The target is the medium/long-chain acyl-CoA thioesterase YigI from Psychroflexus: MDLQDDFVKRMIEDFVPIHKFLGLQVLDIKKDYVKVRVPFRAEVVGDIRSNRWHGGIITTVMDSVGGIVGGTHLSSIKDKMATIDIRVDFLSPVHGKAIIVEGKTLRLGSRIFVANMKCWLEEDPNKEVLAEGRGVYNFIRLQKG

The starting design is a 72-residue helical minibinder: SSSEDAERSLRGEGERLARHSQRAIYVRYLGGSLDELIRSLEEDLREEGSPYVREAIREMIAEARALRAALQ

Co-folded model of the target and the binder:
């Protein structure tokens, strides 16, 4: 239902401060898959002369995307996730245009979740991957007595 | 109490708010209910000390209640 999808998008976009600050938009979310758009703005520039994305901002977006993908595997409403590790390979310059970041489940364990992320420019019909990431997350589950 | 200390050390304001977005994902895609979500938000509101996070939780509760009403 559109109402339920709009609710989830709002919870991700408006109620996570870093997502709201960045203008992150959820384009698609389903089990094992998340795609987001992040607009380019002056605040995300890494080097003002090159007009390129700051690598740390791209890393932040990838960490968030992996967490959202991992959220499609929670076992109860009380489960929590924490990032253990985030690694990003910057393959080519990410020029100052809106980006797409796509996340997919790589491995689902009982306590450990691994996601892969890819980044390309929204305007690029060929989806040339400019950065690739891997996030490792821990599920924190309540213990039964 | 070491697990409680570790959980507290992992919970900044932004991280606490981000966890509620994951709960919304659970409700939408994994068979949870809006009643479960609202109850979990109300429980967290009772324990939350940050005025910033408390206000956000109140807004999330309002949004979840509005959705529940619209789906009935």
């Amino acid at each position: 239902m559109d109402l339920q999808d709009d609710f989830v998008k709002r919870m991700i976009e408006d109620f996570v401060p870093i997502h709201k600050f960045l203008g992150l938009q959820v384009l698609d979310i389903k089990k094992d898959y998340v795609k987001v758009r992040v607009p380019f703005r002056a605040e995300v520039v890494g080097d003002i002369r090159s007009n390129r994305w700051h690598g740390g901002i791209i890393t932040t977006v990838m960490d968030s995307v992996g967490g959202i993908v991992g959220g499609t595997h929670l076992s109860s409403i009380k489960d929590k996730m924490a990032t253990i590790d985030i690694r990003v390979d910057f393959l080519s310059p990410v020029h100052g245009k809106a980006i797409i970041v796509e996340g997919k489940t790589l491995r689902l364990g009982s306590r450990i979740f691994v996601a892969n992320m890819k980044c390309w420019l929204e305007e690029d019909p060929n989806k040339e991957v400019l950065a690739e990431g891997r996030g490792v997350y821990n599920f924190i589950r309540l213990q039964k007595g | 109490s070491s697990s409680e200390d570790a959980e507290r050390s992992l919970r900044g304001e932004g991280e606490r708010l981000a966890r509620h977005s994951q709960r919304a994902i659970y409700v939408r895609y994994l068979g949870g209910s809006l009643d479960e979500l609202i109850r979990s938000l109300e429980e967290d509101l009772r324990e939350e000390g940050s005025p910033y996070v408390r206000e956000a939780i109140r807004e999330m509760i309002a949004e979840a209640r509005a959705l529940r009403a619209a789906l009935q």

The site is largely helical. It includes nonpolar target residues such as Phe7, Met11, Ile12, Phe15 and Ile68, along with a loop running from Leu74 to Lys78. The binder meets it mainly with its second and fourth helices. All structures and outcomes here come from computational predictions evaluated at the interface, not from measurement. Each variant is compared with the template, meaning the best design up to that point.

## Variant 1: R28Q

Binder Arg28, in helix 2, lies against target Gln4 and Val8 and forms a salt bridge with Asp5. The replacement is computed to be unfavorable. Glutamine keeps the packing and hydrogen-bonds to Asp5, but a neutral amide is probably a poor substitute for the charge pair.

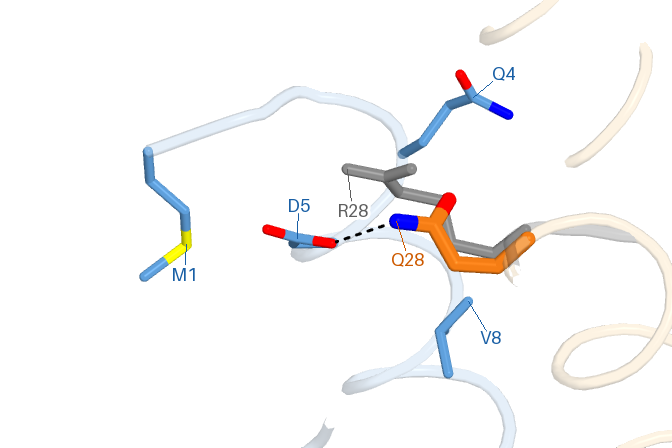
R28Q near target Gln4, Asp5 and Val8, with the old side chain gray, the new one orange and target residues blue. These views use one predicted model apiece and draw its polar contacts as dashes; the text goes by what most predictions agree on, which may be fewer bonds.

## Variant 2: Y52R

In helix 4, binder Tyr52 rests on target Pro17. Arginine here is computed to be neutral, and the template stays. The new side chain finds no lasting partner, which suggests that the ring's contact with the proline contributes little.

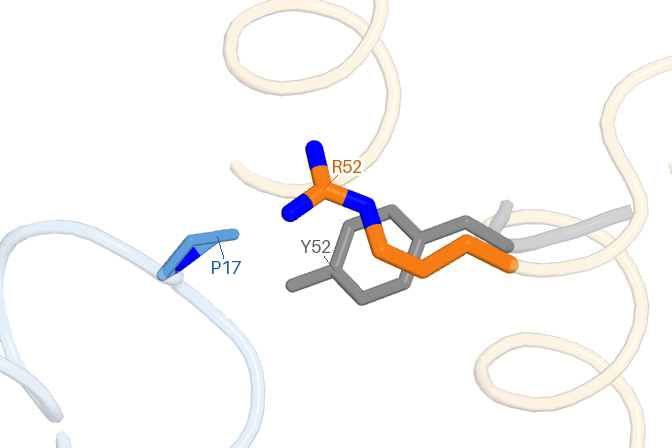
Y52R beside target Pro17.

## Variant 3: I25Q

Binder Ile25 reaches from helix 2 into a patch formed by target Ile12, Ile29, Ile68, Gly71 and Thr72. This change is computed to be unfavorable. Glutamine hydrogen-bonds to the Ile68 backbone but no longer packs against Ile68 or Thr72, and binder Glu63 loses target Phe15. The new bond likely cannot repay the cost of putting a polar group in such greasy surroundings.

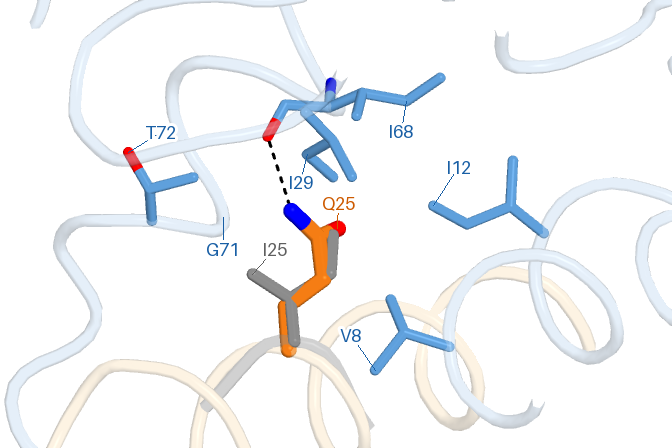
I25Q among target Ile12, Ile29, Ile68, Gly71 and Thr72.

## Variant 4: E59R

Binder Glu59, in helix 4, leans on target Phe15. Reversing its charge makes no appreciable computed difference. Arginine leans on the same ring, although binder Ser21 loses target Ile12 and binder Glu63 loses Phe15. The contact may depend on the aliphatic stem that both side chains share.

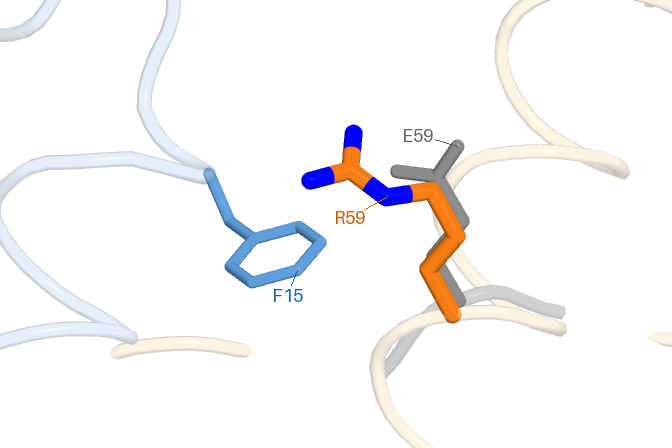
E59R next to target Phe15.

## Variant 5: E7P

Binder Glu7, in helix 1, forms a salt bridge with target Lys80. With proline, the computed result is essentially unchanged. The bridge disappears, as does the contact between binder Glu63 and target Phe15, so this particular charge pair seems dispensable.

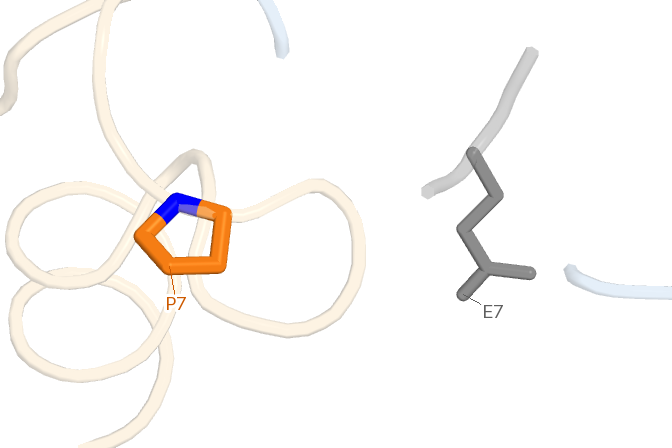
E7P with the old binder laid onto the new pose and no target residue close enough to draw.

## Variant 6: S40F

From helix 3, binder Ser40 only grazes target Ile77. The replacement is computed to be neither favorable nor unfavorable. Phenylalanine covers both Ile77 and Lys78, but added contact at this edge of the site apparently buys little.

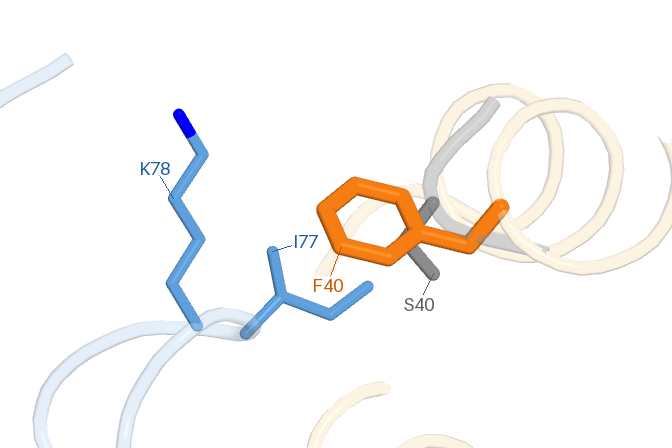
S40F alongside target Ile77 and Lys78.

## Variant 7: S21W

Binder Ser21, in helix 2, sits against target Met11 and Ile12. Tryptophan is computed to be unfavorable. It keeps those neighbors and reaches target Val16, Gly67 and Ile68. Meanwhile, binder Ala18 loses Val16, and binder Tyr26 gains a hydrogen bond to the target's Ser75 backbone. Despite the extra contacts, the indole may be too bulky to let the helix seat comfortably.

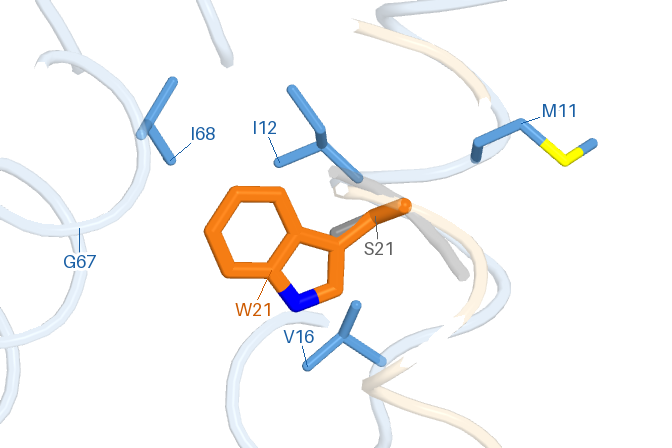
S21W among target Met11, Ile12, Val16, Gly67 and Ile68.

## Variant 8: E43D

Binder Glu43, in helix 3, makes only glancing contact with target Lys78. Shortening it is computed to be neutral. Aspartate has no persistent target contact, and binder Glu63 slips off target Phe15. There was probably little to lose at position 43 in this template.

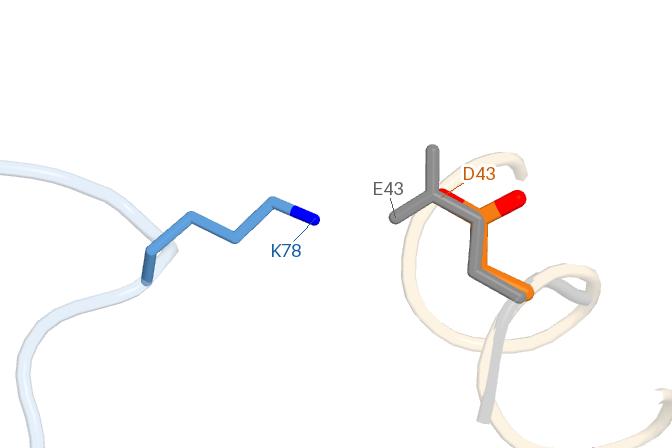
E43D near target Lys78.

## Variant 9: Y26Q

Binder Tyr26, in helix 2, lies along target Leu74, Ser75, Ser76 and Ile77. The computed effect of glutamine is unfavorable. It still packs on Leu74 and Ile77 and hydrogen-bonds to the backbone of Ser76 and Asp79. Neighboring contacts also shift, with binder Tyr29 gaining target Lys30 and Thr72 while binder Leu30 loses Thr72 and His73. A flexible amide likely covers this loop less well than a flat ring.

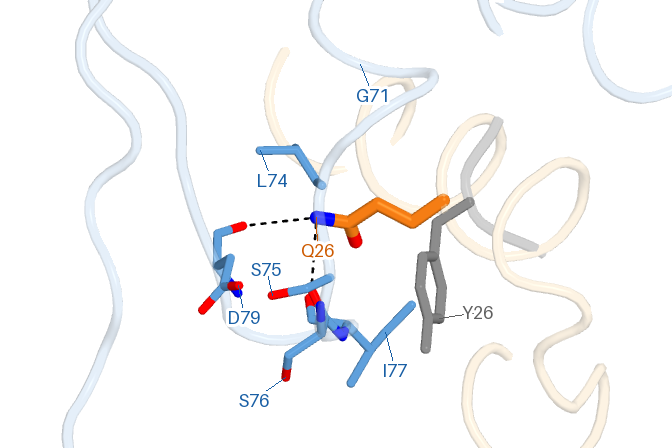
Y26Q by target Leu74, Ser75, Ser76, Ile77 and Asp79.

## Variant 10: A6F

Binder Ala6, in helix 1, has no consistent contact with the target. The replacement is computed to be favorable, and this variant becomes the template. Phenylalanine has no consistent contact in this model either, so the contacts do not explain the gain.

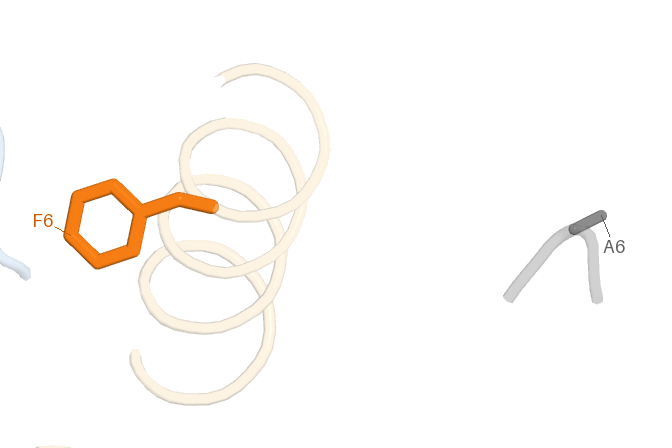
A6F with the old binder laid onto the new pose and no target residue near enough to show.

## Variant 11: M60W

Binder Met60, in helix 4, packs against target Met11 and Phe15. Tryptophan here is computed to be strongly unfavorable. It touches the same residues, so lost partners are not the explanation. Possibly a flexible methionine fits a space that a broad, rigid indole cannot.

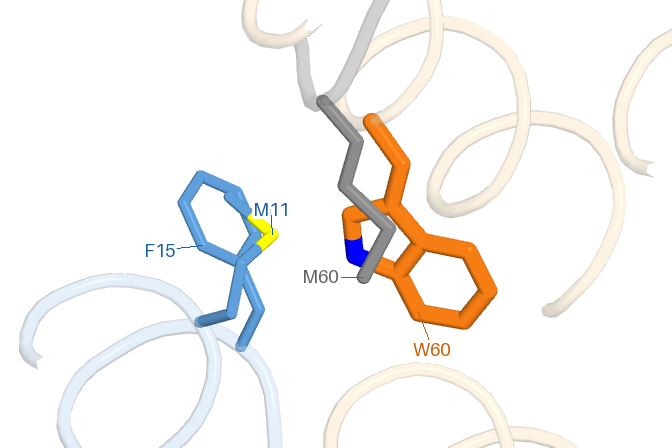
M60W against target Met11 and Phe15.

## Variant 12: Y26H

Binder Tyr26 again starts out lying along target Leu74 through Ile77. Histidine is computed to be about level with the template, which is retained. It packs on Leu74, Ser76 and Ile77 and hydrogen-bonds to the Leu74 backbone. Since glutamine also made backbone bonds yet fell short, the ring is the likelier reason histidine holds its own.

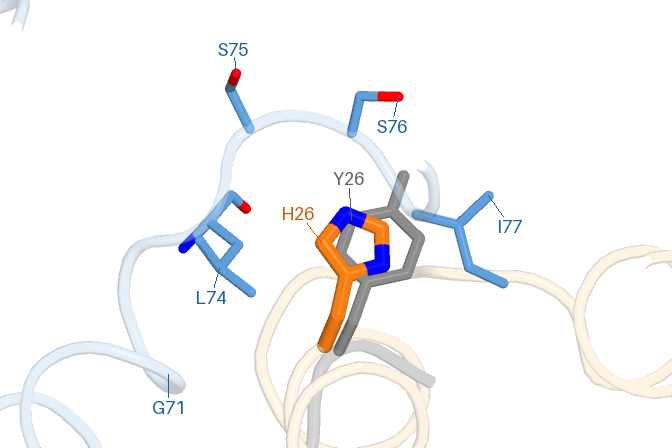
Y26H along target Leu74, Ser75, Ser76 and Ile77.

## Variant 13: L30A

Binder Leu30, in the loop after helix 2, contacts target Thr72, His73 and Leu74. Trimming it to alanine is computed to be favorable, so L30A joins A6F in the template. Alanine only brushes this surface, but binder Tyr29 now packs on target Lys30 and Thr72, and its backbone hydrogen-bonds to Lys31. In exchange, binder Gln22 loses its bond to the target's Gly67 backbone, and binder Ile25 loses target Ile29. Removing bulk may let the end of the helix settle more closely.

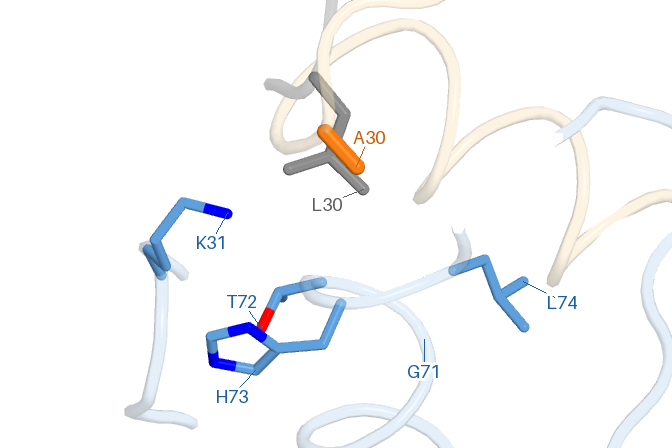
L30A near target Lys31, Gly71, Thr72, His73 and Leu74.

## Variant 14: H20F

Binder His20 is in helix 2 but makes no sustained target contact. Phenylalanine is computed to be favorable and is carried forward as well. It does not engage the target itself. However, binder Gln22 regains its bond to the Gly67 backbone and packs on target Gly71 and Leu74, while binder Arg23 loses its bond to the Ile77 backbone. The benefit is presumably indirect, perhaps through packing within the binder that adjusts helix 2.

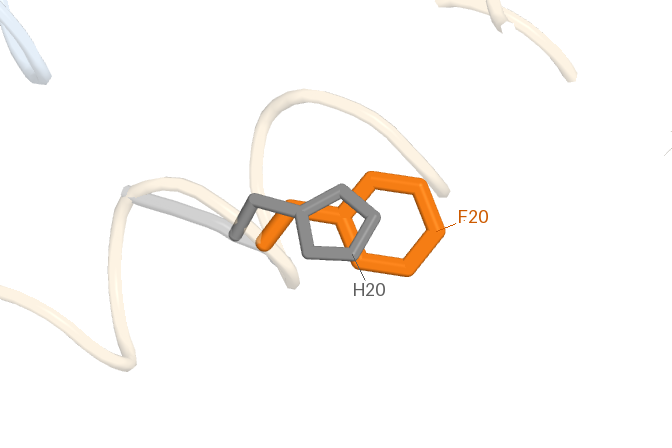
H20F, with no target residue close enough to draw.

## Variant 15: S9D

In the current template, binder Ser9 of helix 1 touches target Pro17 and Ile18. The computed outcome with aspartate is neutral. That contact goes, along with one that binder Phe6 has by now made with target Phe21. These helix 1 contacts therefore seem to carry little weight.

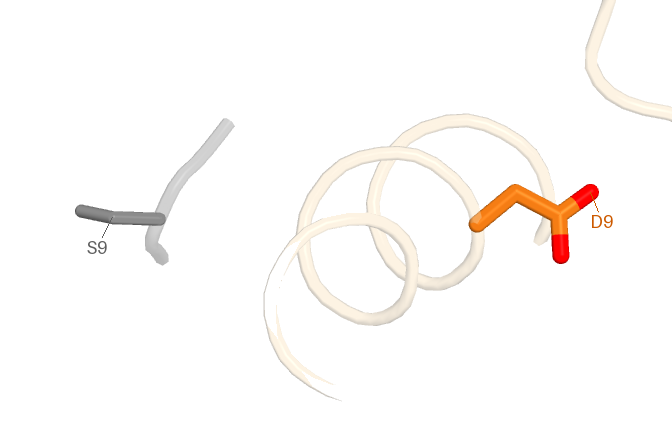
S9D with the old binder laid onto the new pose and no target residue within drawing range.

## Variant 16: Y26D

Binder Tyr26 still spans the target loop from Leu74 to Ile77. This replacement is computed to be strongly unfavorable. Aspartate reaches only Leu74. Binder Gln22 also loses target Met81, and binder Glu36 and Ser40 lose Ile77. A short, charged side chain probably leaves the loop uncovered and is costly to shield from water, consistent with tyrosine and histidine both faring better.

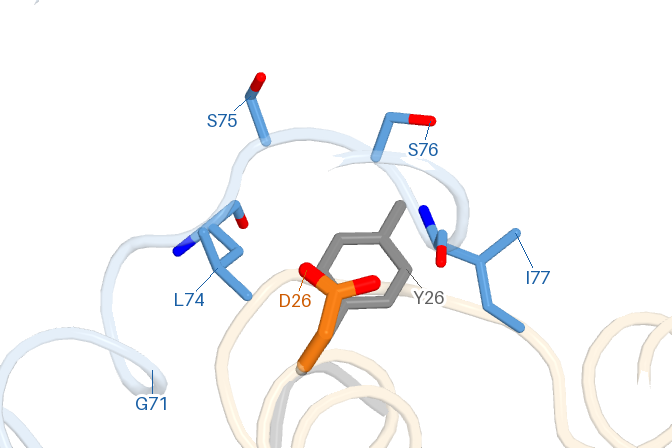
Y26D near target Leu74, Ser75, Ser76 and Ile77.

## The resulting design

The best design overall combines A6F, H20F and L30A: SSSEDFERSLRGEGERLARFSQRAIYVRYAGGSLDELIRSLEEDLREEGSPYVREAIREMIAEARALRAALQ

It is computed to be far more favorable than the starting design, and its interface is predicted with confidence.

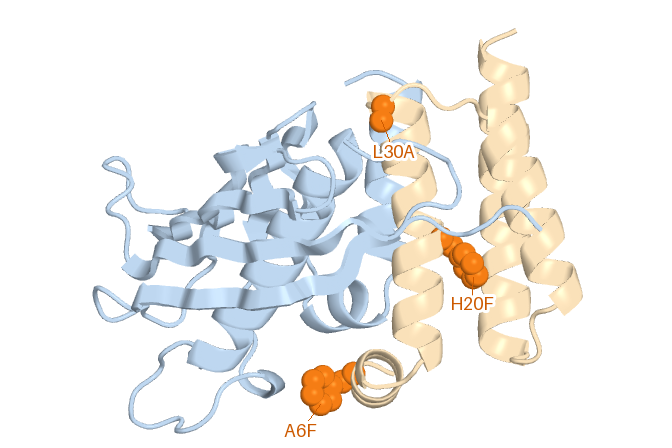
The final complex, with the target pale blue, the binder pale orange and side chains that differ from the start as orange spheres.

## What this target wants

The predictions favor an interface carried by binder helices 2 and 4. On helix 2, they favor nonpolar Ile25 against target Ile12 and Ile68, a tyrosine or histidine ring at position 26 along the Leu74 to Ile77 loop, and positively charged Arg28 opposite target Asp5. On helix 4, they favor flexible Met60 against target Met11 and Phe15. Binder Gln22, Tyr29, Glu63 and Leu67 also make modelled contacts, though none was varied.

Small side chains are preferred at binder positions 21 and 30. Phenylalanine is favored at 6 and 20, apparently for indirect reasons, while positions 7, 9, 40, 43, 52 and 59 tolerate the replacements tried. The predictions argue against tryptophan at 21 or especially 60, glutamine at 25, 26 or 28, and aspartate at 26.